# Nanobody swaps at an aromatic site on a DELTA-sagatoxin-Srs1a-like protein

A lone tryptophan sits on a strand of the target, in a site that also holds several tyrosines and a loop with exposed hydrophobic side chains. The target is a DELTA-sagatoxin-Srs1a-like protein from Cyprinodontoidei, possibly a single domain of it, and the binder is a 114-residue nanobody. All structures and effects on binding described here come from computational prediction, not from experiment.

Target sequence: FCFPEQVLKMPNPTQRQCTVEIQNKSSSLMLCEFHVYSGNCESPLPPTLCPSESGTALFSKKTLAASGSVGVFTYDILQEASKEACGRVAVMFAVPFDFNIYYNWYAVGIFDQNKMCNEDLYMEMYYGVQHNFIRGKANGPSLTHSNGQVTIRASMSDSFQPVLKLELCDK

Starting nanobody: QVQLVESGGGLVQVGGSLRLSCVVSGSKSFGFIVGWYRQAPGKRREMVADIDGQGDTNYAGSVKGRFTISRDNAKKTSYLQMNNVKPEDTGVYYCRLDGFGTYWGQGTQVTVSS

Residues are numbered sequentially along each chain, without an antibody numbering scheme, and every swap is in the binder. Each trial is built on and compared with the reference, the best design up to that point. The first reference is the starting nanobody, which the prediction cannot place on the target with confidence.

## The three binding loops

Trial 1 combines Phe32 to Tyr in CDR1, Asp52 to Glu in CDR2 and Phe100 to Tyr in CDR3, and is predicted to weaken binding. The swaps add two hydroxyls and lengthen an acid. Neither design has a reliable pose, so no contact explains the loss.

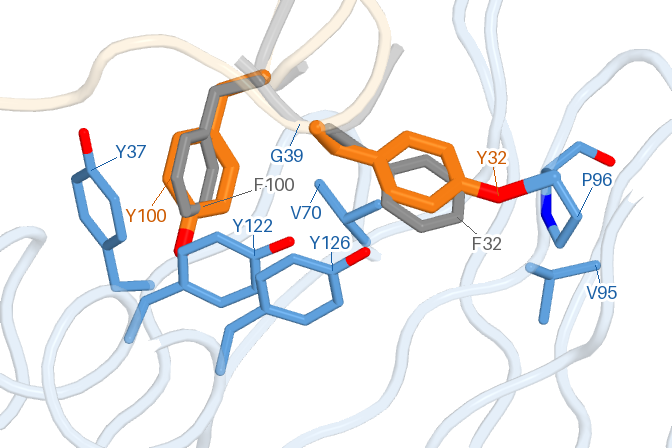
Phe32 to Tyr and Phe100 to Tyr near target Tyr37, Val70, Pro96 and Tyr126, with old side chains gray, new ones orange and target residues blue. Each close-up shows one of several predicted models, with close polar atoms joined by dashes; a bond that most other predictions lack is treated as absent in the text.

Trial 2 changes Ser27 to Val in CDR1, and the prediction is weaker binding. A small polar side chain becomes branched and nonpolar, but the nanobody's placement stays uncertain and the cause is unresolved.

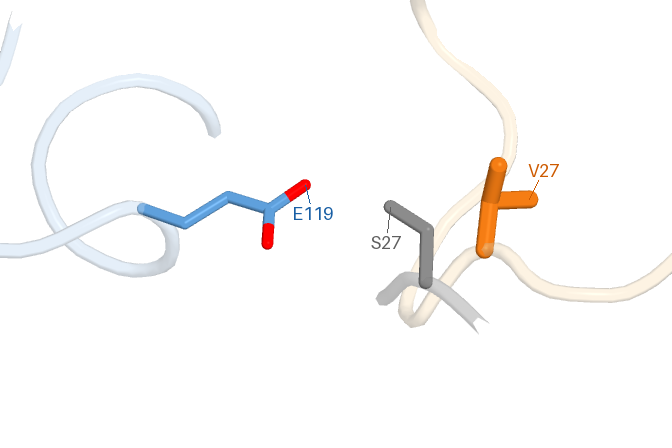
Ser27 to Val, shown with target Glu119.

In trial 3, Gly53 to Glu in CDR2 is predicted to weaken binding. It brings bulk and negative charge to a position that had no side chain, and yields no dependable pose to interpret.

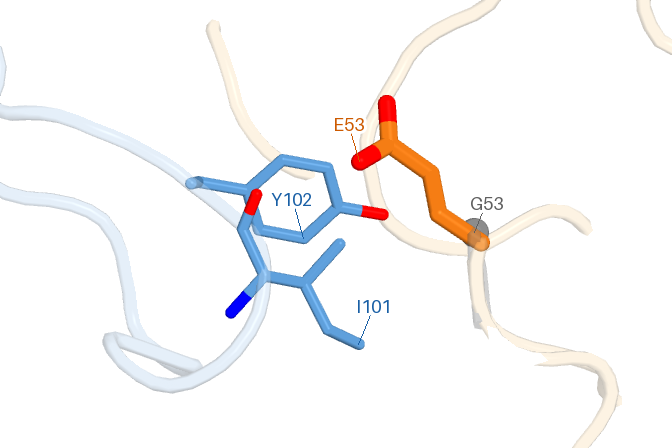
Gly53 to Glu near target Ile101 and Tyr102, with the old binder laid onto the new pose.

Trial 4 tries Gly53 to Asn, which also weakens predicted binding. The pose remains unsettled. Since a neutral residue loses as well, charge alone is an unlikely explanation, and the loop may need the small size or flexibility of glycine.

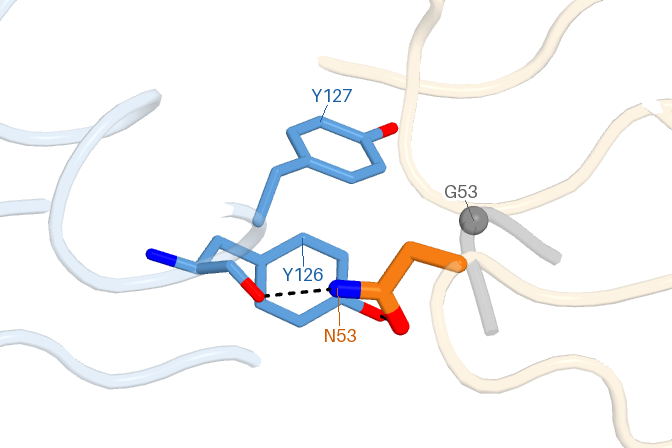
Gly53 to Asn beside target Tyr126 and Tyr127.

Trial 5 swaps Phe32 to Met and is predicted to strengthen binding. A confident pose appears, with Met32 lying against target Val70, Ala94, Pro96 and Tyr126 and its backbone hydrogen bonding to that tyrosine. A flexible, unbranched side chain probably fits this hydrophobic patch more easily than a rigid aromatic ring. This design becomes the reference.

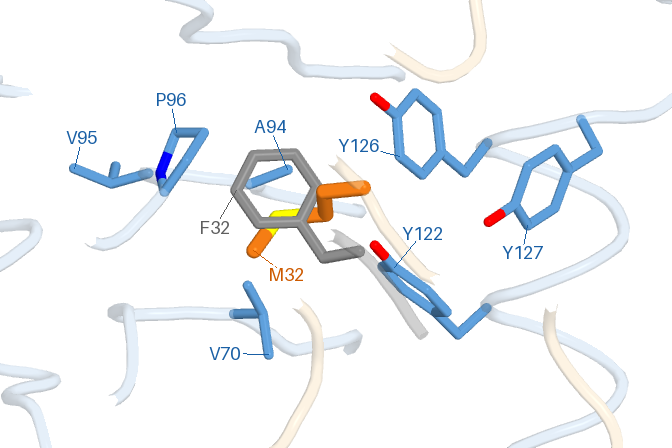
Phe32 to Met among target Val70, Ala94, Pro96 and Tyr126.

## The aromatic contacts of CDR2 and CDR3

Trial 6, Asp52 to Gly, probably weakens predicted binding, though the result carries some doubt. In the reference, Asp52 rests on target Tyr103 and hydrogen bonds to the site's tryptophan, Trp105. Glycine gives up both contacts and only grazes target Tyr126, which could account for a loss.

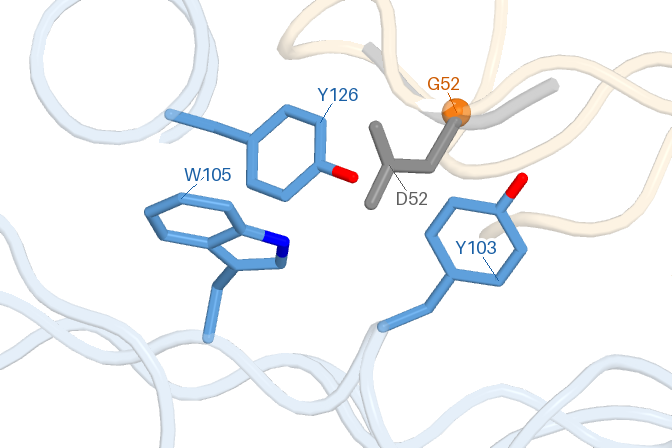
Asp52 to Gly with target Tyr103, Trp105 and Tyr126.

Trial 7 makes Phe100 to Tyr on its own, and binding is predicted to weaken. Phe100 nestles against target Tyr37, Ser38, Val70 and Tyr122, whereas the tyrosine variant cannot be placed reliably. The added hydroxyl may lack room or a polar partner there.

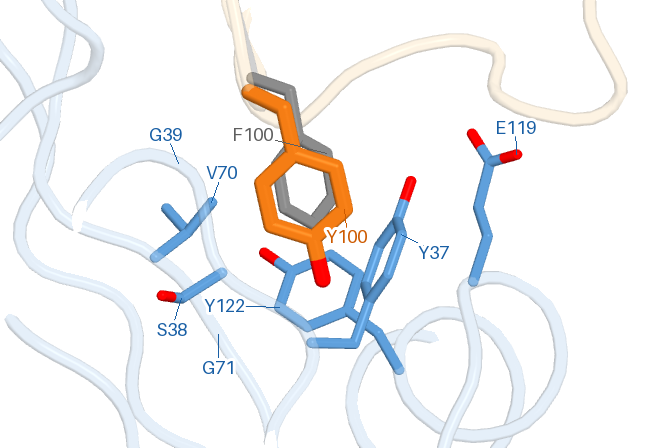
Phe100 to Tyr near target Tyr37, Ser38, Val70 and Tyr122.

In trial 8, Asp52 to Phe is predicted to weaken binding greatly. The confident pose is lost. Phenylalanine cannot accept the hydrogen bond from target Trp105 as a carboxylate can, and its ring may crowd target Tyr103. Aromatic neighbors evidently need not call for an aromatic partner.

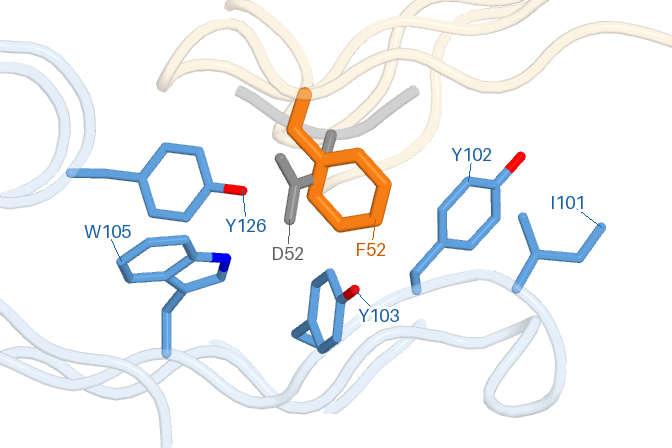
Asp52 to Phe beside target Tyr103, Trp105 and Tyr126.

Trial 9 swaps Phe100 to His, with weaker binding predicted. Histidine keeps a flat ring, but a smaller and more polar one, and no dependable pose remains. The patch around target Val70 and Tyr122 seems to need more than aromatic character.

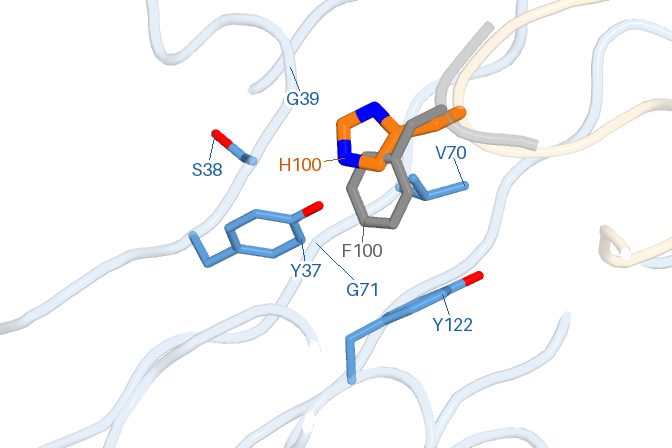
Phe100 to His near target Tyr37, Val70 and Tyr122.

Trial 10 tries Phe100 to Ser and is predicted to weaken binding. Serine merely brushes target Ser67, and the packing against target Tyr37, Ser38, Val70 and Tyr122 is gone. With the tyrosine and histidine results, this suggests that the position needs both bulk and a nonpolar surface.

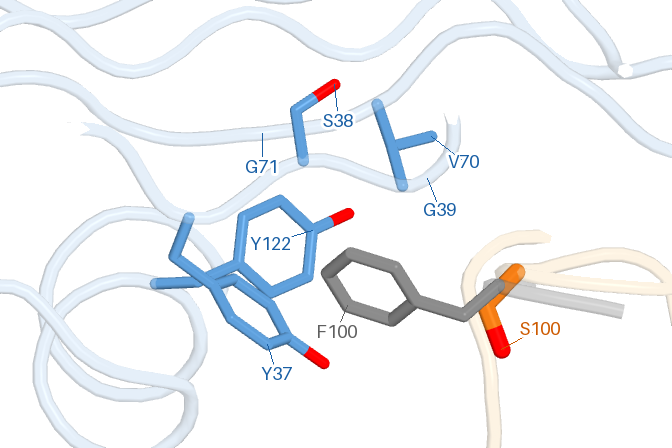
Phe100 to Ser with target Tyr37, Ser38, Val70 and Tyr122.

## The surface around target Pro96

In trial 11, Ile33 to Tyr in CDR1 weakens predicted binding. Isoleucine touches target Pro96 and Tyr103, while tyrosine keeps only the proline. Binder Lys28 also loses its contact with target Met123. An unfavorable approach of binder Asp50 to target Asp98 disappears, but that relief apparently does not offset the lost packing.

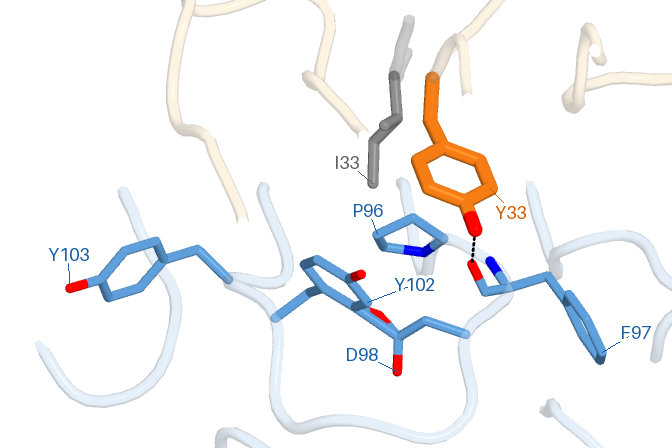
Ile33 to Tyr near target Pro96, Phe97 and Tyr103.

Trial 12 combines Met32 to Tyr with Asp98 to Ile and Gly99 to Thr in CDR3, and is predicted to weaken binding sharply. In the reference, Met32 occupies its hydrophobic patch, binder Asp98 leans on target Phe97 and hydrogen bonds to its backbone, and Gly99 skims target Gly68 and Val70. The variant has no reliable pose. The returning aromatic ring, the missing carboxylate and the added bulk could each contribute.

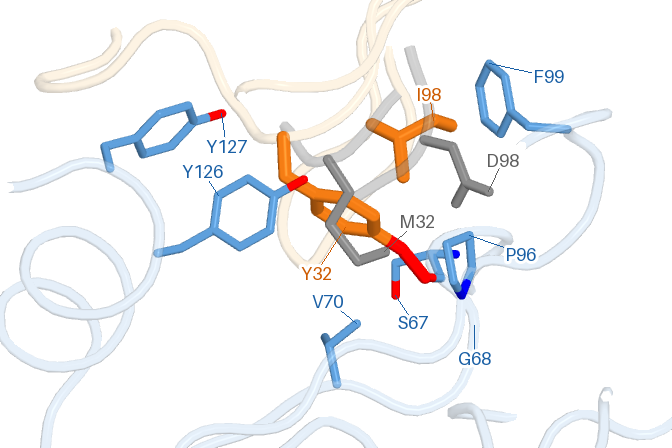
Met32 to Tyr and Asp98 to Ile with target Gly68, Val70, Pro96 and Tyr126.

Trial 13 swaps Met32 to Pro and is predicted to strengthen binding greatly. Proline keeps the packing on target Val70, Pro96 and Tyr126, but drops the Ala94 contact and the backbone hydrogen bond. Elsewhere, binder Tyr37 in the framework meets target Phe99, Arg96 bonds to the backbone of target Ala66, and Phe100 reaches target Gly71. Binder Thr102 loses its own bond to that alanine, and Lys28 leaves target Met123.

The local contacts alone do not explain so large a gain. Proline, aliphatic like methionine, may suit the patch while setting CDR1 in a shape that seats the other loops better. The Pro32 design is the new reference.

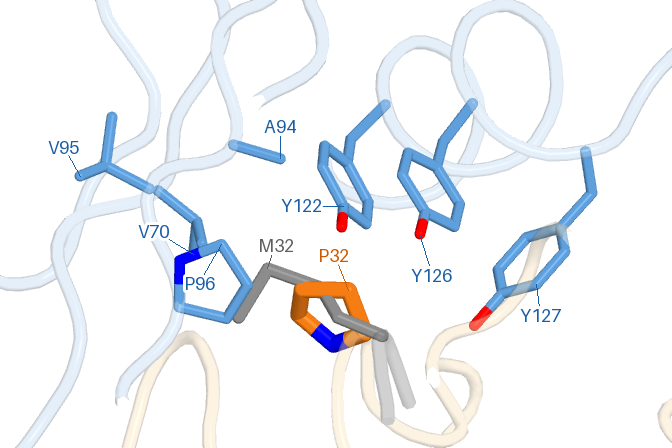
Met32 to Pro among target Val70, Ala94, Pro96 and Tyr126.

Trial 14 joins Pro32 to Met, Ile33 to Leu and, in CDR2, Asp56 to Glu, and the set is predicted to strengthen binding. Met32 now lies against target Gly68, Val70, Ala94, Val95 and Pro96, and regains the backbone bond to target Tyr126. Leu33 keeps target Pro96 and Tyr103 and adds target Asp98. Glu56 retains the Tyr103 contact and the salt bridge to target Lys137, and the longer side chain also packs along that lysine. Binder Phe100 lets go of target Gly71.

Because the earlier Met32 design trails the proline one, Leu33 and Glu56 appear to help as a pair, though their shares cannot be separated. All three swaps carry forward into the reference.

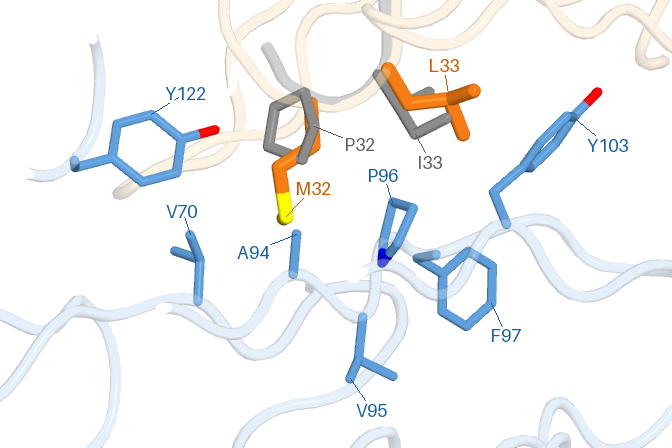
Pro32 to Met and Ile33 to Leu near target Val70, Val95, Pro96 and Tyr103.

## The helix from target Glu119 to Tyr127 and its neighboring loops

Trial 15 makes Ser29 to Lys in CDR1 with Phe100 to Tyr and Thr102 to Ile in CDR3, and much weaker binding is predicted. In the reference, Ser29 hydrogen bonds to target Glu119 and touches Met123, Phe100 holds its aromatic patch, and Thr102 makes only glancing contact with target Ala66 and Ser67. The variant has no trustworthy pose. Tyrosine at 100 already loses alone in trial 7, but the other swaps may add to the cost.

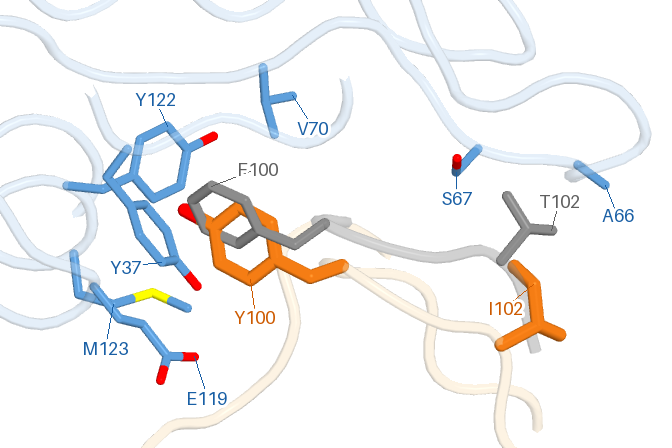
Phe100 to Tyr and Thr102 to Ile with target Tyr37, Ala66, Ser67 and Tyr122.

In trial 16, Gly53 to Ala, Phe100 to Trp and Thr102 to Asn together are predicted to weaken binding markedly. The backbone of Gly53 hydrogen bonds to target Tyr126 in the reference, so even a methyl group might disturb a close approach. Tryptophan may also overfill the space between target Tyr37 and Tyr122. With the pose now uncertain, no single swap can be blamed.

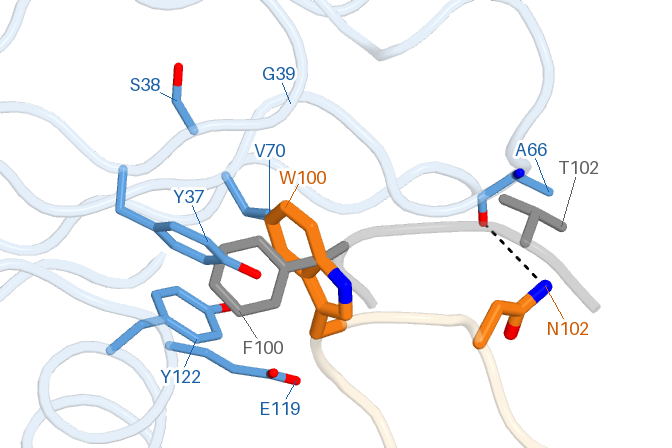
Phe100 to Trp and Thr102 to Asn near target Tyr37, Ala66, Val70 and Tyr122.

Trial 17 combines Lys28 to Ser, Ser29 to Lys and Gly53 to Leu, and predicted binding weakens greatly. Lys28 rests on target Glu119 and forms a salt bridge with Asp120, while Ser29 bonds to Glu119. Moving the charge one position along may spoil both pairings, and leucine may crowd the Gly53 contact with target Tyr126. No reliable pose survives to distinguish these possibilities.

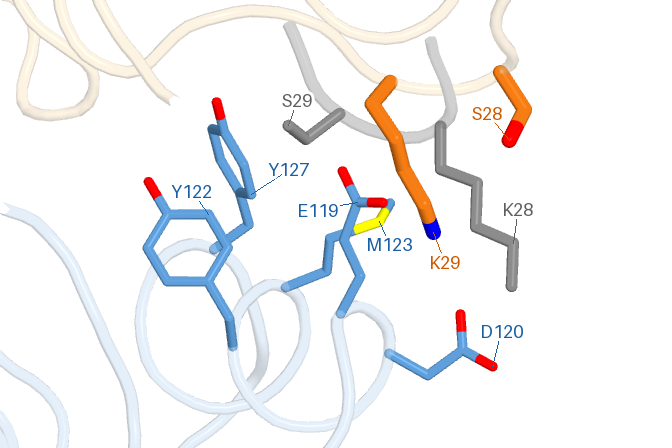
Ser29 to Lys and Lys28 to Ser near target Glu119, Asp120 and Met123, with the variant laid onto the earlier design's pose.

Trial 18 swaps Phe100 to Pro and is predicted to weaken binding severely. The ring that meets target Tyr37, Ser38, Val70 and Tyr122 is removed, and the nanobody can no longer be placed confidently. Proline is nonpolar but probably too short, and it may also distort CDR3.

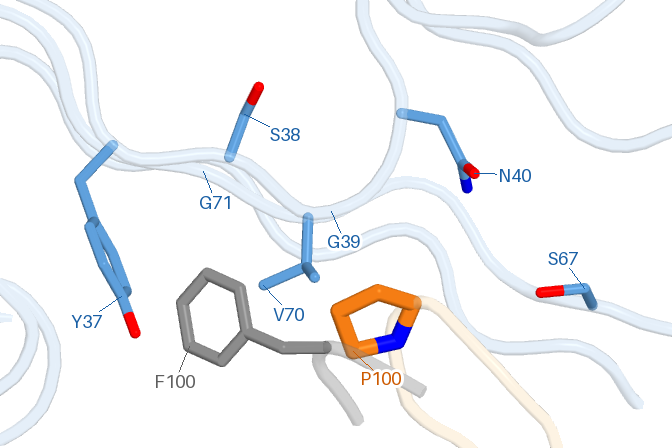
Phe100 to Pro near target Tyr37, Ser38 and Val70, with the variant laid onto the earlier design's pose.

## The whole interface

The best design overall comes from trial 14 and differs from the start by Phe32 to Met, Ile33 to Leu and Asp56 to Glu. Its modelled interface is confident, and it is predicted to bind far more strongly than the starting nanobody.

Final nanobody: QVQLVESGGGLVQVGGSLRLSCVVSGSKSFGMLVGWYRQAPGKRREMVADIDGQGETNYAGSVKGRFTISRDNAKKTSYLQMNNVKPEDTGVYYCRLDGFGTYWGQGTQVTVSS

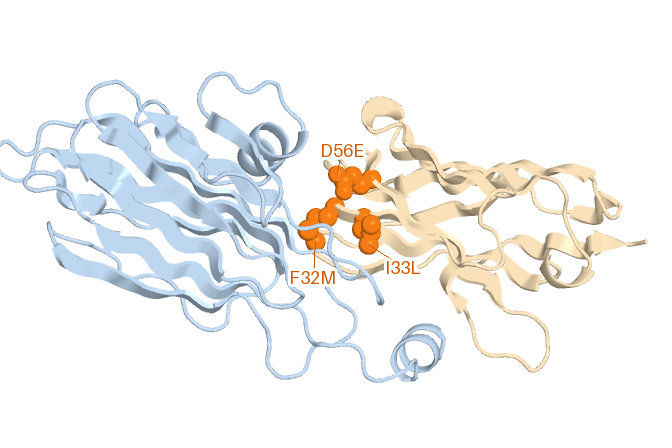
The final complex, with the target pale blue, the binder pale orange and side chains that differ from the start as orange spheres.

The predictions favor an aliphatic residue at binder position 32, methionine or proline, against target Val70 and Pro96. Beside it, position 33 does best with leucine or isoleucine spanning target Pro96 and Tyr103. Position 100 favors phenylalanine over every replacement tried, against target Tyr37, Val70 and Tyr122.

Around this hydrophobic center, the predictions favor Asp52 for target Trp105, an acid at 56 for target Lys137, and Gly53 beside target Tyr126. Lys28 and Ser29 pair with target Asp120 and Glu119, and binder Asp98 bonds to the target backbone at Gly68 and Phe97, although these three are varied only in combinations. Binder Arg96 adds bonds to the backbone of target Ala66 and Phe97, and framework Tyr37 and Arg71 meet target Phe99 and Tyr127, but these positions are untested.

The predictions argue against aromatic rings at binder positions 32, 33 and 52, against adding a side chain at 53, and against polar or smaller substitutes for Phe100. Although this site is rich in aromatic residues, the modelled binder does best with aliphatic packing, a well-placed phenylalanine and polar partners around them.